# Recognition of a Helix-and-Loop Surface on TsaE by a Nanobody

A surface that mixes nonpolar side chains with exposed peptide backbone poses a double problem: a partner must cover the first without denying hydrogen bonds to the second. Such was the site considered here on TsaE, a tRNA threonylcarbamoyladenosine biosynthesis protein from the Microgenomates group. All structures and effects on binding came from structure prediction and are at best reasonable guesses, since nothing was measured.

Target sequence: MNKTFITHSAKQTQQIGRNIAASTLPGHPIVLMGDLGSGKTTFVQGFGSYFGFKRMTSPTYTFIKSYKVTSQISENTSYWINHIDLYRATTISDIHSLGVSDLLHDPLSWTLIEWPELILSLLPEKSTVIKFTQPNKNTRKIVVSHNQTI

Starting nanobody: QVQLVESGGGSVQAGGSLRLSCAASGKSILQLIMGWFRQAPGKEREGVAALRAVPAKTYYADSVKGRFTVSLDNAKNTVYLQMNSLKPEDTALYYCAATDNTDNLDTLLSNAEYWGQGTQVTVSA

Folding the sequences together gives this model.
């Protein structure tokens, strides 16, 4: 089932990100597709704010940045947000050497992936695909799809 | 359709302990704020404790701080209230409650959406 959102401000786009964080279980990766300026970074900032992170930035040169989430579950169980940016990755071999496949299936992590085209075939069945477009300068279109079957 | 099933109430002498359990179904406790309310005879219902599992946040009423602890078991989708050093004034009907509006703990305390049936806790002098 697809849901489409039209936003007219960064704050509205951030709210979409916050709402997705609240409704997504760990172990269900989220992929972000769209060009520069289409709202992906603003969405990620909203997503992080649900967990108390005021600033999340794309790890374009390091590929992966992880954020430890506070939890009341157990001292021996830690939850994580993994922010992945594959813009500079050129081969699937690069992606395998980074360990991305393991993160896609980690039941203790919320994993956000920008520029996911090389790994679309690796996504778990319970993944969320979010497509960002910019119909005009002041408007963003955000399409959220769940339970994509390969 | 979140459903809450409570257990663990009973009678105990002052200074004793009890553990209440609240099993949730229909939604993961990771997507809920859950908590405990109590109502003594002739008094208004009051929030006792609340928990958001991730990101972590807890609330305790001043009257129970240091004596009561909320915890959870994610595998069982269950929240617990450990009540230690019980006093006669803790005697009340205890309710488990939840909301799926997880913005802050005040959403539970002011507007809980789901309620258990209640379990009686009686503390004798």
């Amino acid at each position: 089932m697809n849901k489409t959102f039209i936003t007219h401000s960064a704050k509205q786009t951030q709210q979409i990100g916050r709402n997705i964080a609240a409704s997504t279980l760990p172990g269900h990766p989220i992929v972000l597709m769209g060009d520069l300026g289409s709202g992906k970074t603003t969405f990620v900032q909203g997503f992080g704010s649900y967990f108390g992170f005021k600033r999340m930035t794309s790890p374009t040169y390091t590929f992966i940045k992880s954020y430890k989430v506070t939890s009341q579950i157990s001292e021996n169980t830690s939850y994580w947000i993994n922010h992945i940016d594959l813009y500079r990755a050129t081969t699937i071999s690069d992606i395998h050497s980074l360990g991305v496949s393991d993160l896609l299936h980690d039941p203790l992590s919320w994993t956000l992936i920008e520029w996911p085209e090389l790994i679309l075939s690796l996504l778990p069945e319970k993944s969320t695909v979010i497509k960002f477009t910019q119909p005009n300068k002041n408007t963003r279109k955000i399409v959220v799809s769940h339970n994509q079957t390969i | 359709q979140v459903q809450l099933v409570e257990s663990g109430g009973g009678s105990v002498q002052a200074g004793g302990s009890l553990r209440l359990s609240c099993a949730a179904s229909g939604k993961s406790i990771l997507q809920l704020i859950m908590g405990w309310f109590r109502q003594a005879p002739g008094k208004e219902r009051e929030g006792v404790a609340a928990l958001r599992a991730v990101p972590a946040k807890t609330y305790y009423a001043d009257s129970v701080k240091g004596r009561f602890t909320v915890s959870l078991d994610n595998a069982k989708n269950t929240v617990y209230l450990q009540m230690n050093s019980l006093k006669p004034e803790d005697t009340a009907l205890y309710y488990c409650a939840a909301t799926d509006n997880t913005d802050n703990l005040d959403t539970l305390l002011s507007n809980a959406e789901y309620w258990g049936q209640g379990t009686q806790v009686t503390v004798s002098a």

Numbering is sequential along each chain, with no antibody scheme applied. At the outset, the nanobody's CDR2 ran along the target's Thr70–Gln72 loop and reached its aromatic residues Tyr50, Phe51, Tyr79 and Trp110. CDR1 lay near target Ser23–Pro26, and CDR3 touched target Arg18 and Tyr50. Every substitution was made in the nanobody, and each mutant was compared with the template, the best design up to that point.

## 1. Positions 51, 55 and 102

Leu51Ile/Pro55Leu/Thr102Ile lowered computed binding. In the template, Leu51 rested on target Gln72, Pro55 lay against target Tyr50 and Phe51, and Thr102 hydrogen-bonded to that tyrosine. The mutant had no reliable pose, so the loss could not be traced to any one substitution.

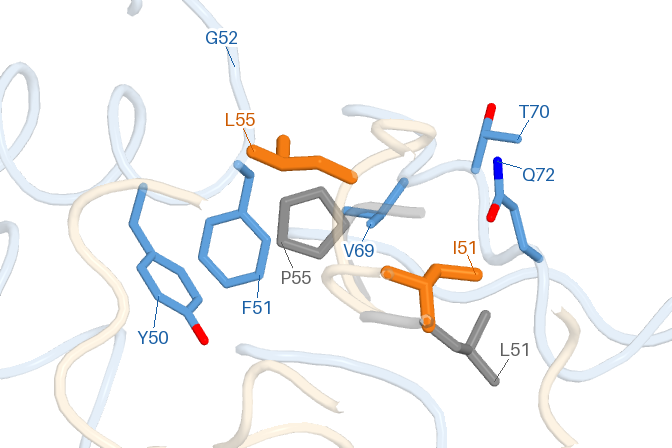
Pro55Leu and Leu51Ile are shown near target Tyr50, Phe51 and Gln72, with old side chains gray, new ones orange and target residues blue. In every panel, a dashed line is a polar contact in that particular model; the text counts only contacts that most of the models share.

## 2. Positions 28, 56 and 103

Computed binding fell with Ser28Trp/Ala56Pro/Asp103Ala, and the model found no convincing placement. Ser28 had only grazed target Leu25, but Ala56 had shared backbone hydrogen bonding with target Thr70, and Asp103 had formed a salt bridge with target Arg18. Proline lacks an amide hydrogen and may have disturbed the backbone pairing; alanine could not keep the salt bridge.

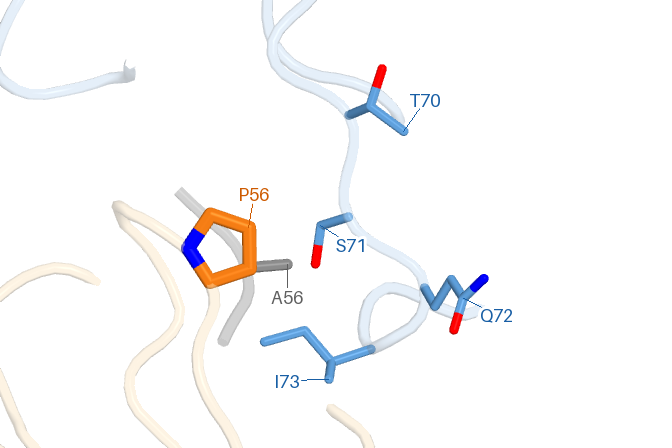
Ala56Pro is shown beside target Thr70–Ile73.

## 3. Position 102

Thr102Phe alone sent computed binding down. A small side chain that packed against target Tyr50 and hydrogen-bonded to it gave way to a large ring. Crowding was a plausible cause, although no dependable pose remained to confirm it.

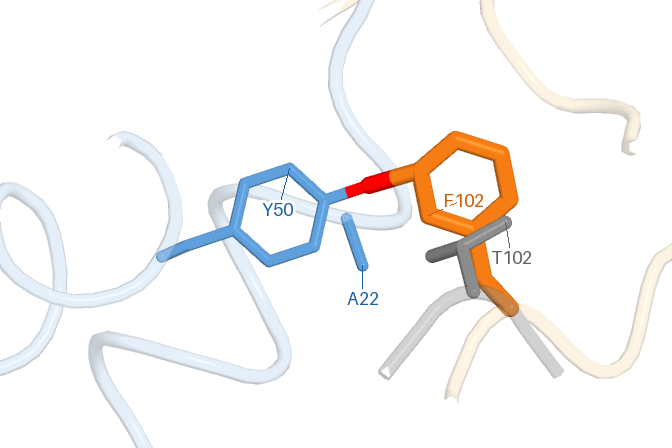
Thr102Phe is shown with target Ala22 and Tyr50.

## 4. Positions 58 and 101

With Thr58Asn/Asn101Ala, computed binding went up, and this mutant became the template. In CDR2, Thr58 had merely packed against target Gln72, whereas Asn58 hydrogen-bonded to it, as suits an amide that can both donate and accept. In CDR3, Asn101 had made no lasting contact, and Ala101 brushed target Ala22 and Tyr50.

Neighboring contacts shifted too. Backbone hydrogen bonds appeared from nanobody Arg52 to target Gln72 and from Val54 to target Tyr50. Thr102 left that tyrosine for target Asn19, and the Asp103 salt bridge disappeared. Neither substitution could be credited alone.

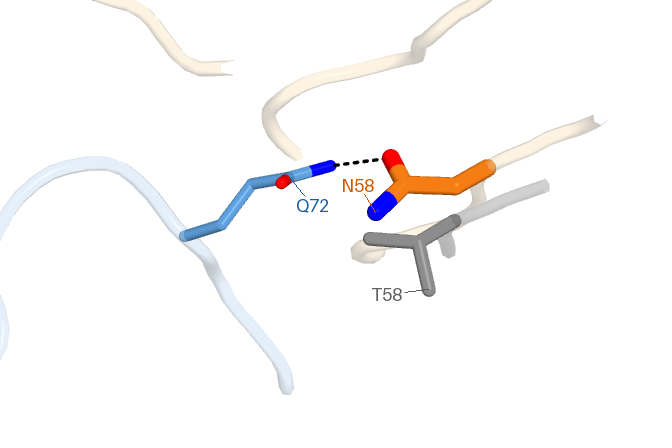
Thr58Asn is shown beside target Gln72.

## 5. Position 31

Gln31Leu raised computed binding and was carried forward. This CDR1 glutamine had hydrogen-bonded to the backbone of target Ser23 and touched Leu25. Leucine gave up the bond but packed along target Ser23, Thr24 and Leu25, where a helix runs into a loop. Broader nonpolar contact apparently outweighed a polar bond that water could also supply.

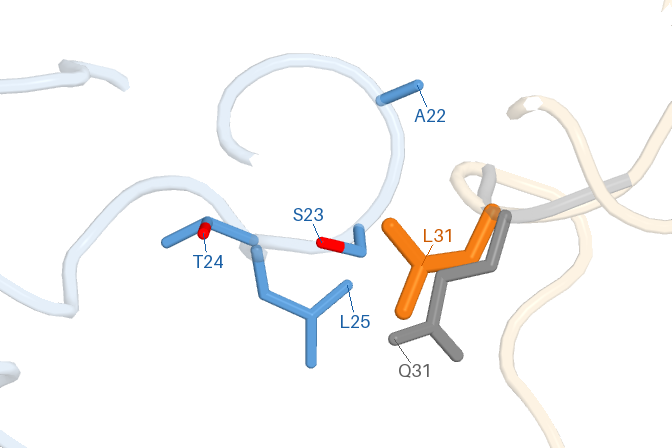
Gln31Leu is shown against target Ala22–Leu25.

## 6. Positions 53, 58 and 101

For Ala53Pro/Asn58His/Ala101Pro, computed binding declined. Each newcomer preserved its predecessor's contact: Pro53 paired with the backbone of target Gln72, His58 hydrogen-bonded to the same residue, and Pro101 lay on target Ala22. Elsewhere, Ser28 settled on target Leu25, but Arg52, Asn74 and Thr102 lost their holds on target Gln72, Ile73 and Asn19, respectively. The prolines may have stiffened the loops in a less suitable shape.

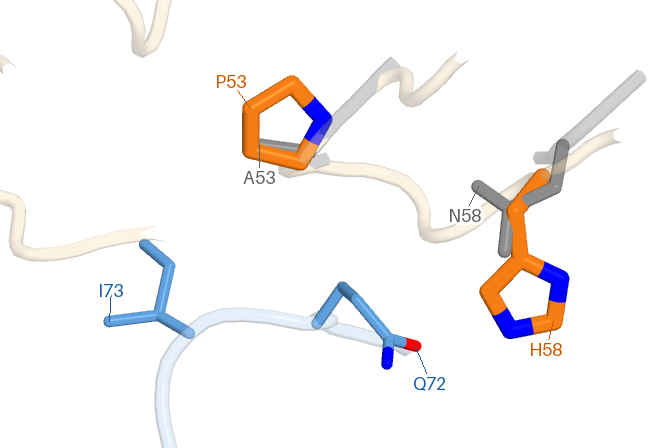
Ala53Pro and Asn58His are shown near target Gln72 and Ile73.

## 7. Positions 28, 55 and 101

Ser28Asn/Pro55Leu/Ala101Ser brought a steep drop in computed binding. Asn28 packed on target Leu25 and Ser101 bonded to the backbone of target Ala22, but Leu55 kept only Phe51 of the target's Tyr50–Phe51 pair. Despite some new contacts, CDR2 lost the backbone bonds from Arg52 to target Gln72 and from Ala56 to target Thr70. Pro55 may have helped hold this loop in register, though it was never replaced alone.

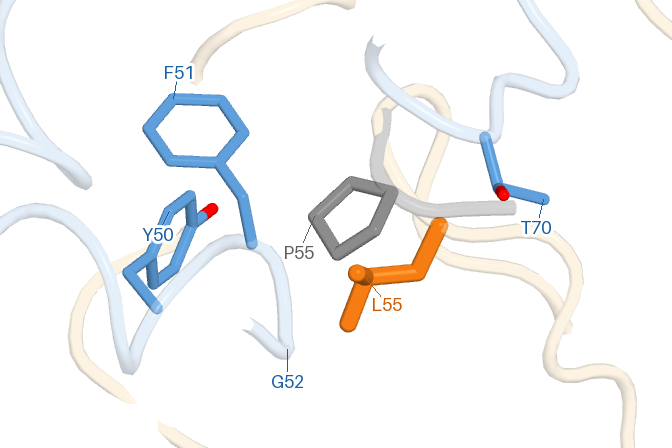
Pro55Leu is shown beside target Tyr50, Phe51 and Thr70.

## 8. Position 102

Thr102Val left computed binding essentially level, and the template stood. Valine, nearly identical to threonine in shape, packed against the same target helix residues, Asn19 and Ala22. Together with the phenylalanine result on the earlier template, this suggested that size mattered more here than the hydroxyl.

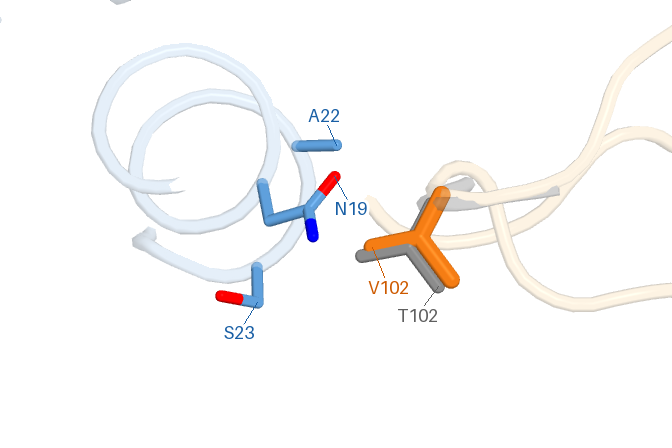
Thr102Val is shown against target Asn19, Ala22 and Ser23.

## 9. Positions 30 and 56

Computed binding plunged with Leu30Arg/Ala56Gly, and no credible pose emerged. Leu30 had sat among target Leu25, Pro26 and Ile73, nonpolar surroundings ill suited to a charge. Glycine removed the methyl group of Ala56, which had lain by target Ser71 and Gln72, and probably loosened the backbone. Either could have been responsible.

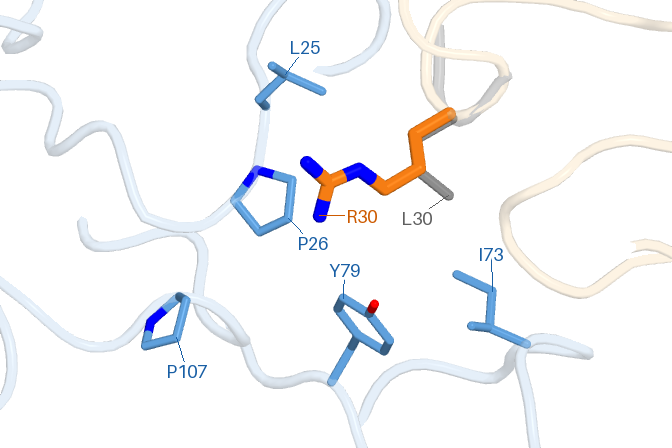
Leu30Arg, laid onto the template's pose, is shown among target Leu25, Pro26, Ile73 and Tyr79.

## 10. Position 31

Leu31Phe cut computed binding sharply. The leucine had fitted along target Ser23–Leu25, whereas the mutant could not be placed with confidence. Nonpolar character alone was evidently insufficient; the rigid ring was probably too bulky.

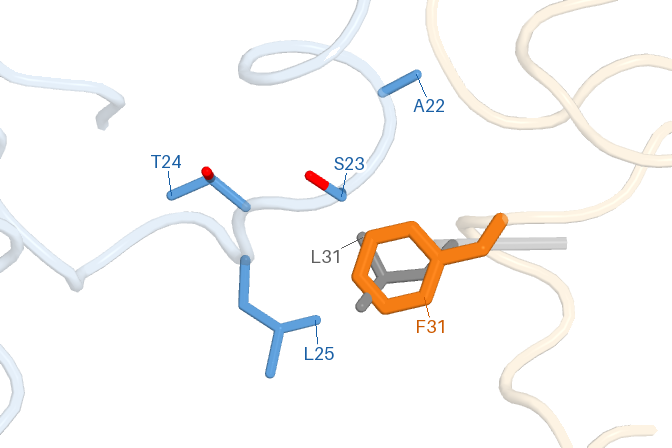
Leu31Phe is shown against target Ala22–Leu25.

## 11. Positions 53 and 56

Under Ala53Leu/Ala56Tyr, computed binding went far down. Leu53 lost the backbone pairing with target Gln72 and only skimmed Ser71 and Ile73. Tyr56 kept its pairing with target Thr70 and reached Ile73, but Arg52 lost its bond to target Gln72, and Val54 came away from target Ser71 and Ile73. The larger side chains seemed to pry the loops apart.

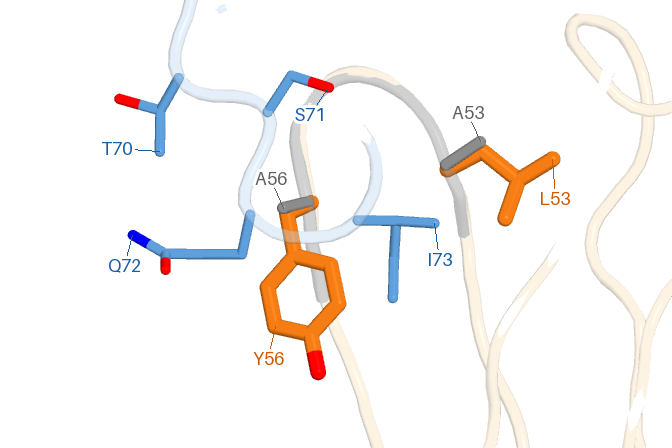
Ala53Leu and Ala56Tyr are shown along target Thr70–Ile73.

## 12. Position 31

Computed binding barely moved with Leu31Ile, so leucine was retained. Isoleucine still packed on target Ser23 and Leu25 but missed Thr24. In CDR3, Asp103 regained its salt bridge with target Arg18, while Thr102 left target Asn19 and Ala22. Either aliphatic isomer appeared to suit the position.

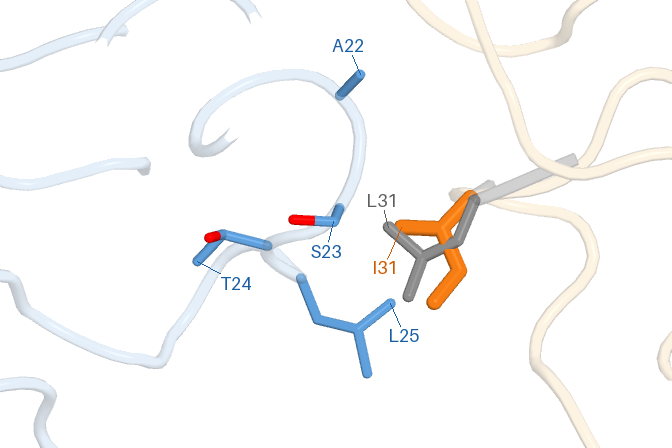
Leu31Ile is shown against target Ala22–Leu25.

## 13. Positions 53, 102 and 105

Ala53Gly/Thr102Val/Leu105Ile moved computed binding up, giving a new template. Gly53 kept the backbone pairing with target Gln72, Val102 kept threonine's contacts, and residue 105 made no steady contact before or after. Leu51 now packed on target Gln72, and framework Leu72 paired backbones with target Ser74. Against this, Arg52 and Asn74 lost their target contacts, and Asp73 approached the like-charged target Glu75.

Thr102Val had been neutral alone. Glycine may have let the chains settle closer, but a contribution from Ile105 could not be excluded.

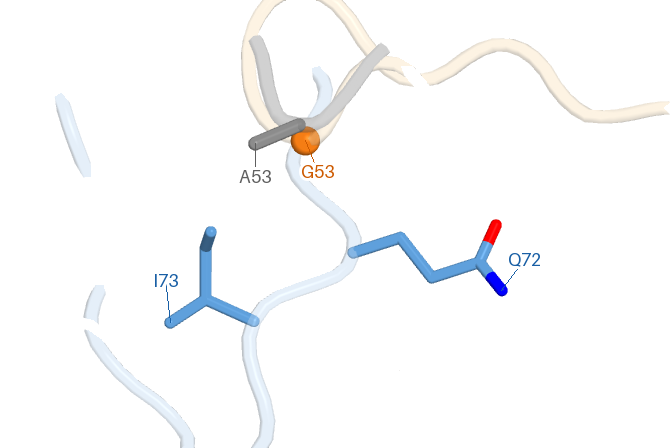
Ala53Gly is shown beside target Gln72 and Ile73.

## 14. Positions 28, 53 and 56

A large fall in computed binding followed Ser28Gln/Gly53Leu/Ala56Tyr, which had no trustworthy pose. Ser28 had been peripheral, but Gly53 and Ala56 had paired with the backbone of target Gln72 and Thr70. As in mutant 11, leucine and tyrosine probably crowded this close approach.

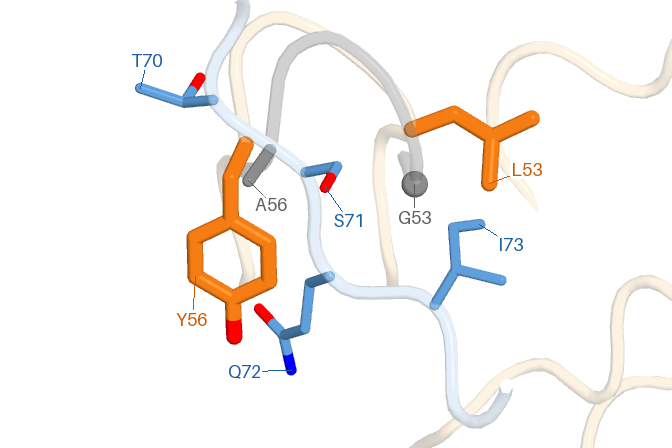
Gly53Leu and Ala56Tyr, laid onto the template's pose, are shown along target Thr70–Ile73.

## 15. Positions 28 and 56

Ser28Tyr/Ala56Leu drove computed binding down steeply. Tyr28 packed on target Leu25, and Leu56 kept alanine's contacts with target Thr70–Gln72. Although new contacts formed with target Gln72 and Ile73, Asn58 lost its hydrogen bond to Gln72, and nanobody Leu72 its pairing with target Ser74. Added bulk at either position may have tilted the nanobody, but the contacts did not fully explain so large a loss.

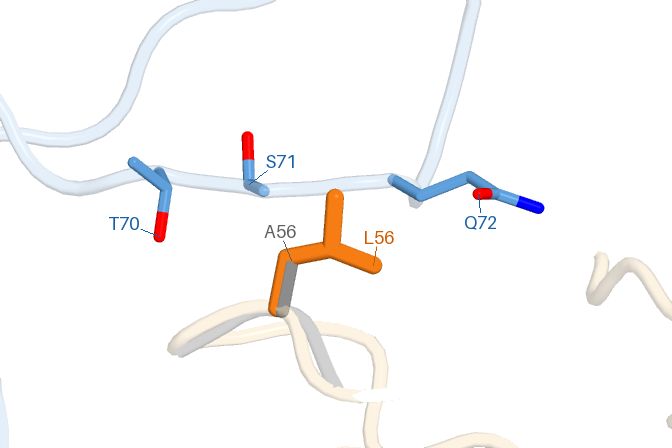
Ala56Leu is shown beside target Thr70–Gln72.

## What the site asked of a binder

The best design was mutant 13, which carried Gln31Leu/Ala53Gly/Thr58Asn/Asn101Ala/Thr102Val/Leu105Ile. Its computed binding was far above that of the starting nanobody, and its interface was predicted with confidence.

Final nanobody: QVQLVESGGGSVQAGGSLRLSCAASGKSILLLIMGWFRQAPGKEREGVAALRGVPAKNYYADSVKGRFTVSLDNAKNTVYLQMNSLKPEDTALYYCAATDAVDNIDTLLSNAEYWGQGTQVTVSA

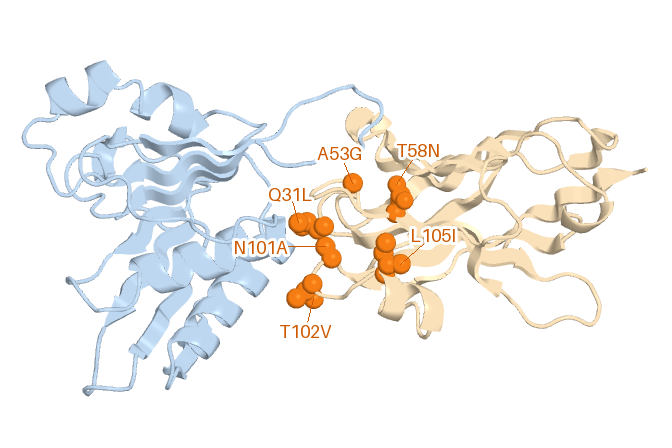
The final complex is shown with the target pale blue, the nanobody pale orange and side chains differing from the start as orange spheres.

The predictions favored close backbone pairing with the target's Thr70–Ser74 loop, made by small residues at nanobody positions 53 and 56 and by framework Leu72, with Asn58 hydrogen-bonding to target Gln72. Between the small residues, Val54 met target Ile73, Tyr79 and Trp110, and Pro55 covered target Tyr50 and Phe51. The favored CDR1 was aliphatic, with leucine at 30 and leucine or isoleucine at 31 over target Leu25. Position 102 suited threonine or valine against target Asn19 and Ala22.

The predictions argued most directly against phenylalanine at 31 or 102. On the weaker evidence of combined substitutions, they also disfavored charge at 30, bulk at 53 and any replacement of Pro55 or Ala56 that was tried.